# Nanobody substitutions against an actinomycete thiamine pyrophosphate-binding protein

The target is a thiamine pyrophosphate-binding protein from Actinomycetes, possibly a single domain of it.

Target sequence: MSTTLTLAERLRGAGFDCALGVPDSHLTTLIDHLDQAMPVHLAPREDAAVAAAVGMSIAGGRPLLFMKNAGLFTTGDALTSLAADAAVPLALLVGWAGTGTDRLPHHTVTGERTTDFLTGLGVAWSTPDRTGDLDTWFSAHRDTGRHCALLIQPGGLH

Starting nanobody (VHH, 123 residues): QVQLVESGGGLVQAGGSLRLSCAASGSIFRIWSMGWYRQAPGKERELVAAITRGGSTDYADSVKGRFTISRDNAKNTVYLQMNSLKPEDTAVYYCNFKILEPSGGLETIISYWGKGTPVTVSS

Modelled complex:
Amino acid sequence: MSTTLTLAERLRGAGFDCALGVPDSHLTTLIDHLDQAMPVHLAPREDAAVAAAVGMSIAGGRPLLFMKNAGLFTTGDALTSLAADAAVPLALLVGWAGTGTDRLPHHTVTGERTTDFLTGLGVAWSTPDRTGDLDTWFSAHRDTGRHCALLIQPGGLH
Amino acid sequence: QVQLVESGGGLVQAGGSLRLSCAASGSIFRIWSMGWYRQAPGKERELVAAITRGGSTDYADSVKGRFTISRDNAKNTVYLQMNSLKPEDTAVYYCNFKILEPSGGLETIISYWGKGTPVTVSS
């Protein structure tokens, strides 16, 4: 009777009470699956999603943000301000365009820079196959006050 | 308020085909996705197939190559063509529409479910 847990099922056990973000073609299947695990909200822009997540976190909620890596690049100011001033560690799912099955040349450069960008901002990051239990992984970074991001490769829709 | 009506289920022999349809009526702001789930006795409900407004599709591994999801946006209707049916496909099939509702500068996904249509595949 054992089955491999989907990423959405693993995220259900990680203690988030909603997800919010900007939809993207690389995340469509994940968003569809997340709706089975938690309420899902769509924001018009990534920085608006970050701002809403900060407000939810201050109110005692535990939101999960989602966006594509190109959208992530627009959030640098919001994320660093939150880390510096509000002490509100955020959890992100980031569509990692330019990796996995996405071989477009201009996406490849963006894919390679995503981890450098996260590291430069002090955001911890990993991939689903390297975290082990997601509740444990996300909690560890929240407890140290750091933003963290789970990078989702195209074609890794489980 | 949105209502979903499924049709097309029934009894079929292994190797046969069925076509399910599900039509949505009511006040619909914007559809995010439409899909089919199934639940066999003693098992959890599982995704069978989904299709987004933009046409992207997702299938459970167990049905790839045998089932085809399609839609008619003008009729707010989703279809599931089920070919090469196997006894393990026996389940109640539920259609699902995910509809966007605006709220406070965000849009929330709200799921609507049909009542289910039984499919029995006999050997």

The site includes a target strand, Val40 to Ala43, a helical stretch carrying the acidic Asp32 and Asp35, and neighbouring loops and helix. Numbering is sequential along each chain, and below, residues not marked as the target's belong to the nanobody. All structures and binding effects here are predicted rather than measured. Each candidate is built from and compared with the current lead, initially the starting design.

## 1. Positions 98 and 107

With asparagine in place of Lys98 and methionine in place of Glu107, computed binding goes down sharply, and no reliable pose emerges. Lys98 forms a salt bridge with target Asp35, which neutral asparagine cannot reproduce. Glu107 hydrogen-bonds to target Leu42 backbone to backbone, so its side chain's role is less clear.

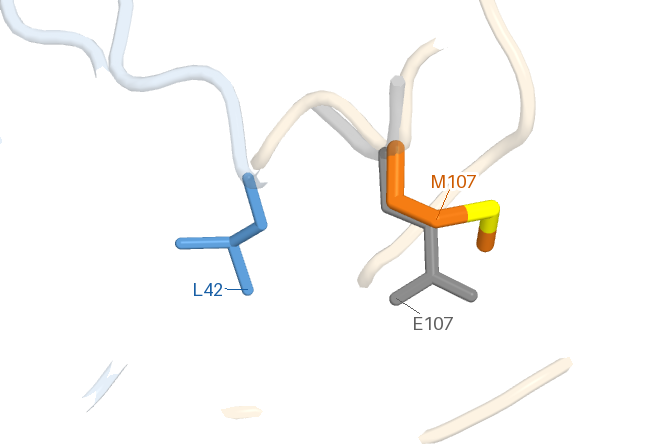
Methionine in place of Glu107 near target Leu42, with the old side chain gray, the new one orange and target residues blue. Dashes in these pictures mark polar contacts in a single prediction; the text goes by what most predictions agree on, which may be fewer bonds.

## 2. Positions 58 and 98

Glutamine in place of Asp58 and asparagine in place of Lys98 make the modelled interaction much weaker, leaving the pose uncertain. Asp58 only grazes target Thr29. Suspicion again falls on the lost salt bridge, although position 98 never changes alone.

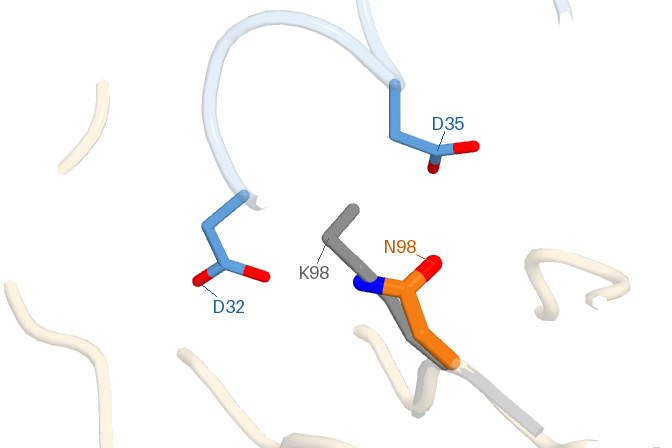
Asparagine in place of Lys98, overlaid on the earlier pose near target Asp32 and Asp35.

## 3. Positions 32 and 108

With tyrosine in place of Trp32 and lysine in place of Thr108, predicted affinity increases, and this becomes the current lead. In CDR1, the smaller aromatic ring keeps tryptophan's contacts with target Pro23, Ile31 and Leu42. In CDR3, lysine rests against target His41 but lacks threonine's hydrogen bond to it. These contacts do not explain the gain.

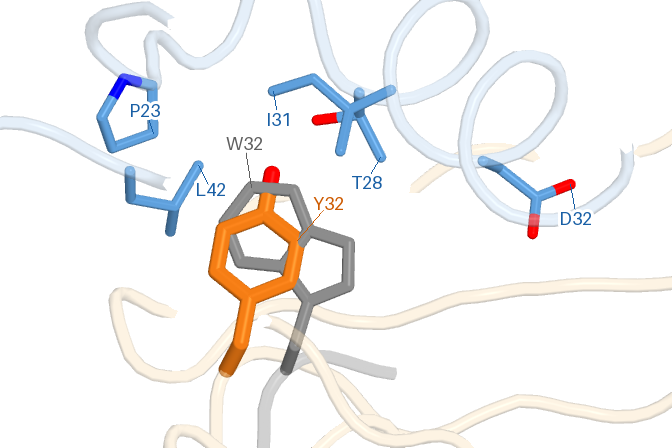
Tyrosine in place of Trp32 near target Pro23, Ile31 and Leu42.

## 4. Positions 58 and 107

The modelled interface deteriorates badly with leucine in place of Asp58 and isoleucine in place of Glu107. No dependable pose results. In the current lead, Asp58 hydrogen-bonds to target Thr29, which leucine's nonpolar side chain cannot do.

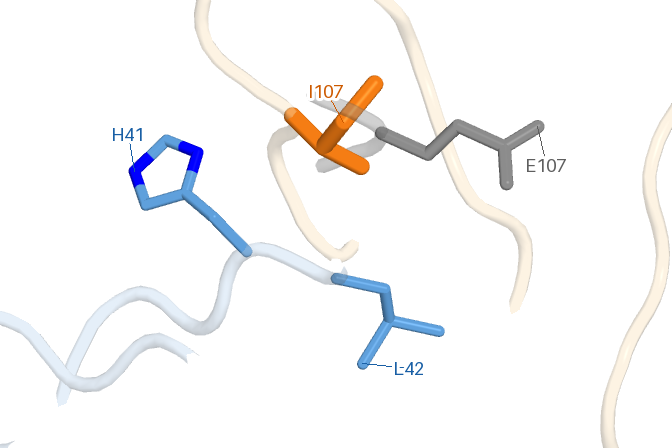
Isoleucine in place of Glu107, overlaid on the earlier pose near target His41 and Leu42.

## 5. Positions 100 and 106

Tryptophan in place of both Leu100 and Leu106 sends computed binding far down. These CDR3 leucines lie against the target strand around Leu42. Large rings may crowd it, though there is no trustworthy pose to check.

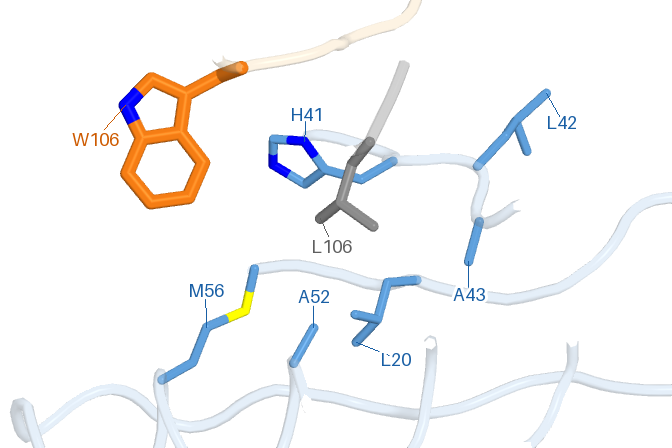
Tryptophan in place of Leu106, overlaid on the earlier pose near target His41, Leu42 and Ala43.

## 6. Positions 32 and 107

With isoleucine in place of Tyr32 and serine in place of Glu107, predicted affinity decreases greatly and the placement becomes uncertain. Branched isoleucine may cover target Pro23, Ile31 and Leu42 less well than either aromatic ring, but serine could also contribute.

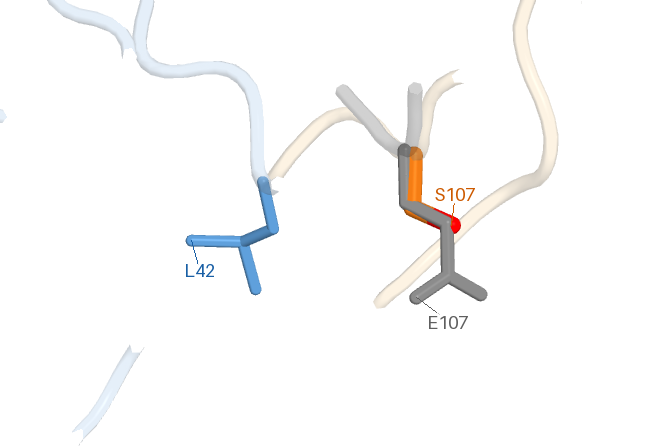
Serine in place of Glu107 near target Leu42.

## 7. Positions 56 and 105

Threonine in place of Ser56 and tyrosine in place of Gly105 make the modelled interaction stronger, and both carry forward into the current lead. In CDR2, threonine's added methyl accompanies closer packing against target Ser25.

In CDR3, glycine scarcely reaches target Pro44, whereas tyrosine lies against target Pro44, Ala48 and Ala52 and hydrogen-bonds to the alanines' backbone. A hydroxyl-tipped ring plausibly suits these small nonpolar residues, though the substitutions are not tested separately. Meanwhile, Lys98 loses packing against target Asp35, and Leu106 against target Leu42.

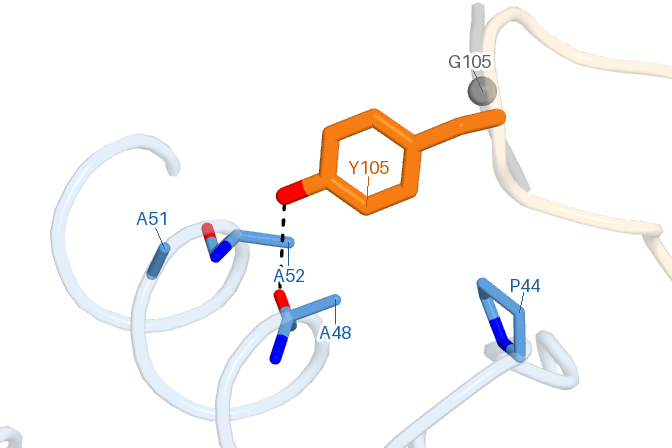
Tyrosine in place of Gly105 near target Pro44, Ala48 and Ala52.

## 8. Positions 102 and 105

With arginine in place of Pro102 and glycine in place of Tyr105, the modelled interface deteriorates severely, with no convincing pose. Glycine gives up the ring and its hydroxyl. Pro102 makes no consistent target contact, but its rigidity may help shape CDR3.

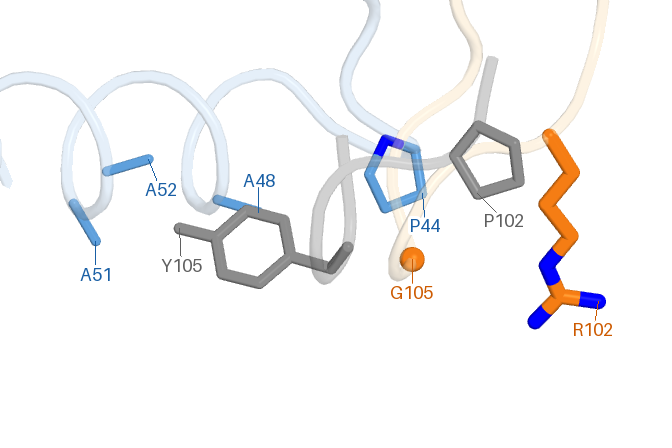
Arginine in place of Pro102 and glycine in place of Tyr105, with target Pro44, Ala48 and Ala52.

## 9. Positions 105 and 106

Computed binding goes down steeply with phenylalanine in place of Tyr105 and glycine in place of Leu106. The ring moves to target Leu20, His41 and Met56, while glycine loses leucine's packing against target His41, Ala43 and Ala52. Lacking its hydroxyl anchor, the ring may drift toward the space leucine vacates.

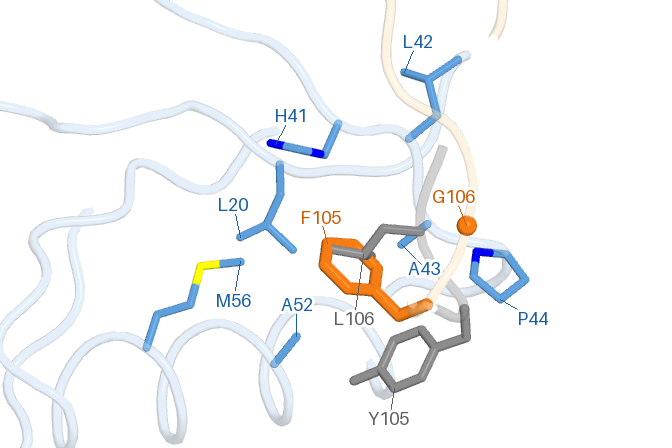
Phenylalanine in place of Tyr105 and glycine in place of Leu106 near target Leu20, His41 and Met56.

## 10. Positions 105 and 107

Asparagine in place of Tyr105 and glutamine in place of Glu107 greatly decrease predicted affinity. Glutamine preserves the backbone bond to target Leu42, but asparagine merely brushes target Pro44. Losing tyrosine's contacts is the likelier cause.

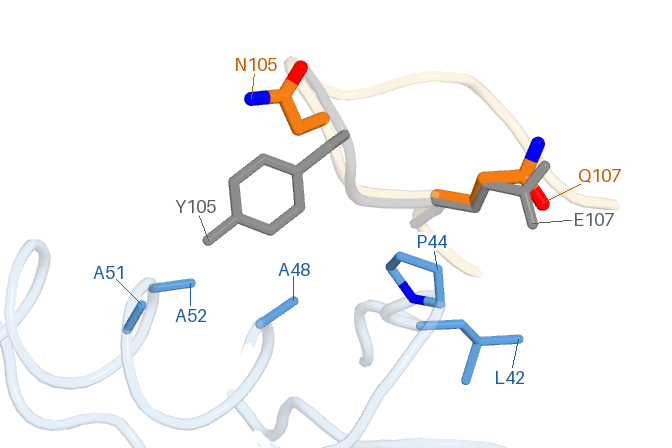
Asparagine in place of Tyr105 and glutamine in place of Glu107 near target Leu42, Pro44 and Ala48.

## 11. Positions 58 and 100

With glycine in place of Asp58 and phenylalanine in place of Leu100, the modelled interaction gets far weaker and the pose is unresolved. Glycine has no side chain to bond with target Thr29, and phenylalanine may be too bulky beside target Leu42.

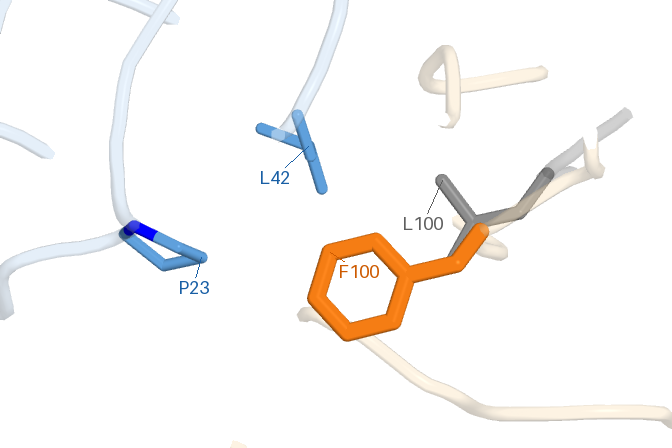
Phenylalanine in place of Leu100 near target Pro23 and Leu42.

## 12. Positions 32 and 56

Proline in place of Tyr32 and phenylalanine in place of Thr56 bring computed binding down heavily, without a reliable pose. Proline removes the aromatic surface and may distort CDR1. Phenylalanine may fit poorly against the small, polar target Ser25.

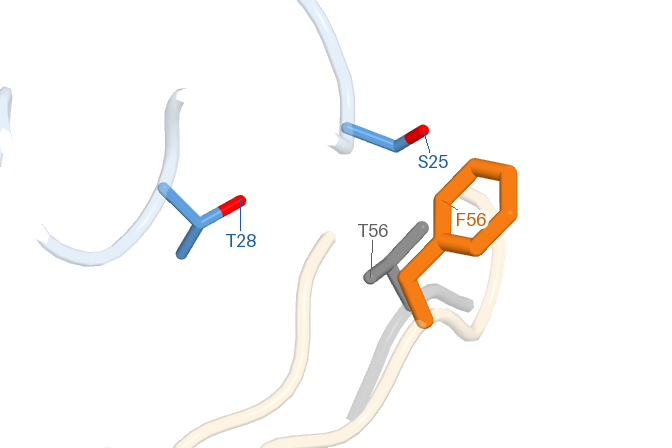
Phenylalanine in place of Thr56, overlaid on the earlier pose near target Ser25 and Thr28.

## 13. Positions 58 and 100

Given tryptophan in place of Asp58 and alanine in place of Leu100, the modelled interface deteriorates greatly. Tryptophan loses the hydrogen bond to target Thr29, and alanine falls short of target Leu42. Tyr105 also loses packing against target Ala48 and Ala52, while framework Glu44 approaches the like-charged target Glu9, suggesting a wider shift.

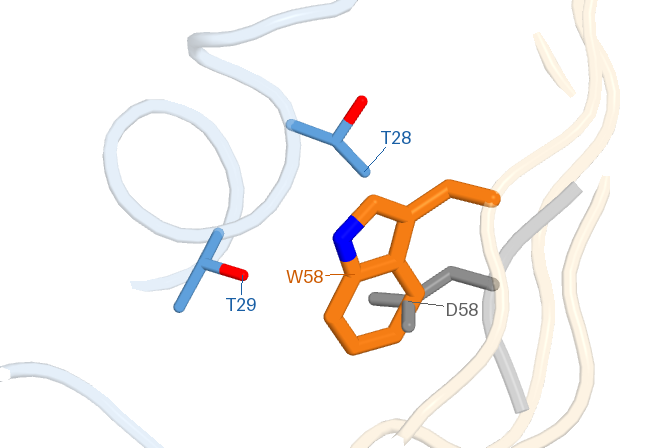
Tryptophan in place of Asp58 near target Thr28 and Thr29.

## 14. Positions 109 and 111

Predicted affinity decreases sharply with glutamate in place of Ile109 and histidine in place of Ser111, and no pose is dependable. Glutamate probably puts charge against the nonpolar target Val40 and Leu42, where isoleucine sits. Histidine may disrupt serine's hydrogen bond to target Asp35.

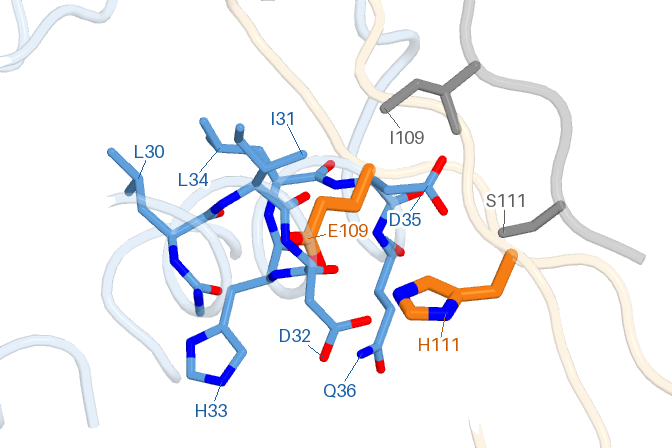
Glutamate in place of Ile109 and histidine in place of Ser111, overlaid on the earlier pose near target Ile31, Asp32 and Asp35.

## 15. Positions 108 and 109

Histidine in place of Lys108 and tyrosine in place of Ile109 leave the modelled interaction much weaker and its geometry uncertain. The original residues line the target strand from Val40 to Leu42, where rigid rings may obstruct backbone pairing.

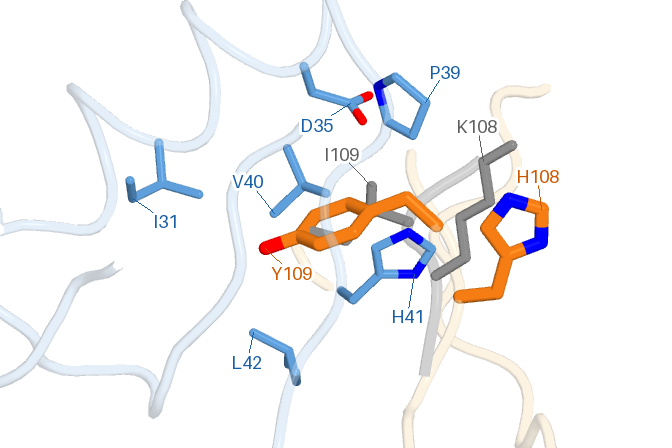
Histidine in place of Lys108 and tyrosine in place of Ile109 near target Val40, His41 and Leu42.

## 16. Positions 108 and 111

With glycine in place of Lys108 and glutamate in place of Ser111, computed binding goes far down, with no clear placement. Glycine removes the side chain resting on target His41, and glutamate probably repels target Asp35, serine's hydrogen-bond partner.

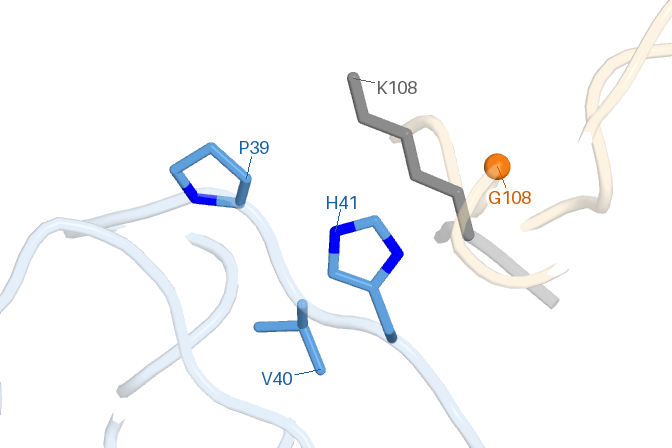
Glycine in place of Lys108, overlaid on the earlier pose near target Pro39, Val40 and His41.

## 17. Positions 52 and 109

Serine in place of Thr52 and valine in place of Ile109 decrease predicted affinity. Serine loses a faint contact with target Thr28. Valine keeps isoleucine's backbone bond and packing partners, though it may fill the space less fully. Glu44 again nears target Glu9, possibly adding repulsion.

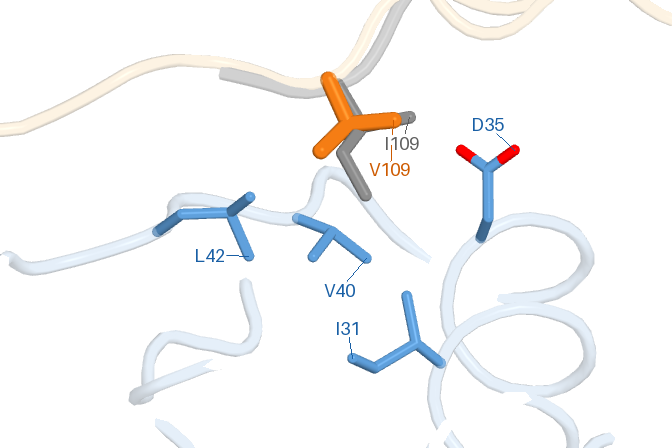
Valine in place of Ile109 near target Ile31, Val40 and Leu42.

## 18. Positions 56 and 107

With glutamine in place of Thr56 and lysine in place of Glu107, the modelled interaction gets weaker. Packing against target Ser25 and the backbone bond to target Leu42 both persist, so the contacts leave this result unexplained.

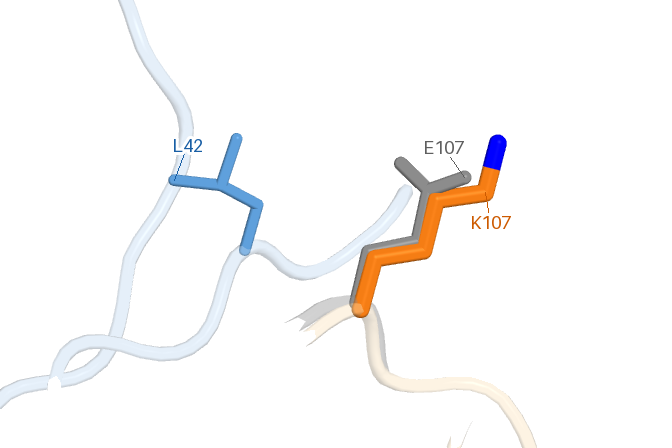
Lysine in place of Glu107 near target Leu42.

## What the target wants from a binder

Candidate 7 is the best overall, carrying Tyr32, Thr56, Tyr105 and Lys108. Its computed binding is far stronger than the starting design's, and confidence in its modelled interface is moderate.

Final sequence: QVQLVESGGGLVQAGGSLRLSCAASGSIFRIYSMGWYRQAPGKERELVAAITRGGTTDYADSVKGRFTISRDNAKNTVYLQMNSLKPEDTAVYYCNFKILEPSGYLEKIISYWGKGTPVTVSS

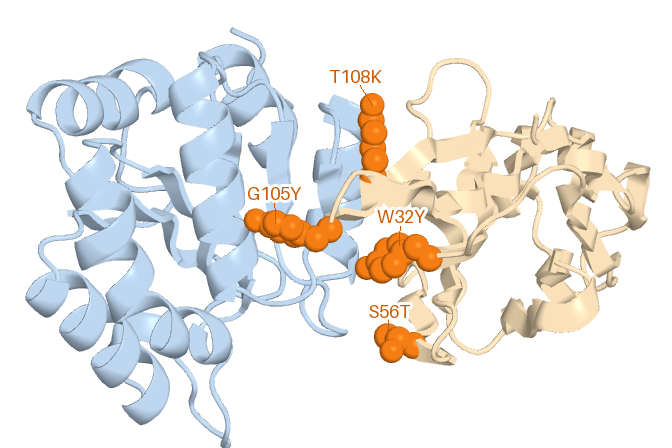
The final complex, with the target pale blue, the nanobody pale orange and side chains that differ from the start as orange spheres.

The predictions favor a CDR3 that pairs with the target strand through the backbone of positions 107 and 109, supported by aliphatic side chains at 100, 106 and 109 and lysine at 108. They favor tyrosine at 105, for packing and hydrogen bonding at target Ala48 and Ala52. The acidic target helix is met by a positive charge at 98 and hydrogen-bond donors, Ser111 and framework Tyr37. An aromatic ring at 32, threonine at 56 and aspartate at 58 complete the interface.

The predictions argue against enlarging or trimming the aliphatic residues, placing acids at 109 or 111, and giving up Asp58, Lys98 or Tyr105. Every candidate replacing Glu107 also fares worse, though its contact is through the backbone. Because all substitutions come in pairs, each single-position preference remains an inference.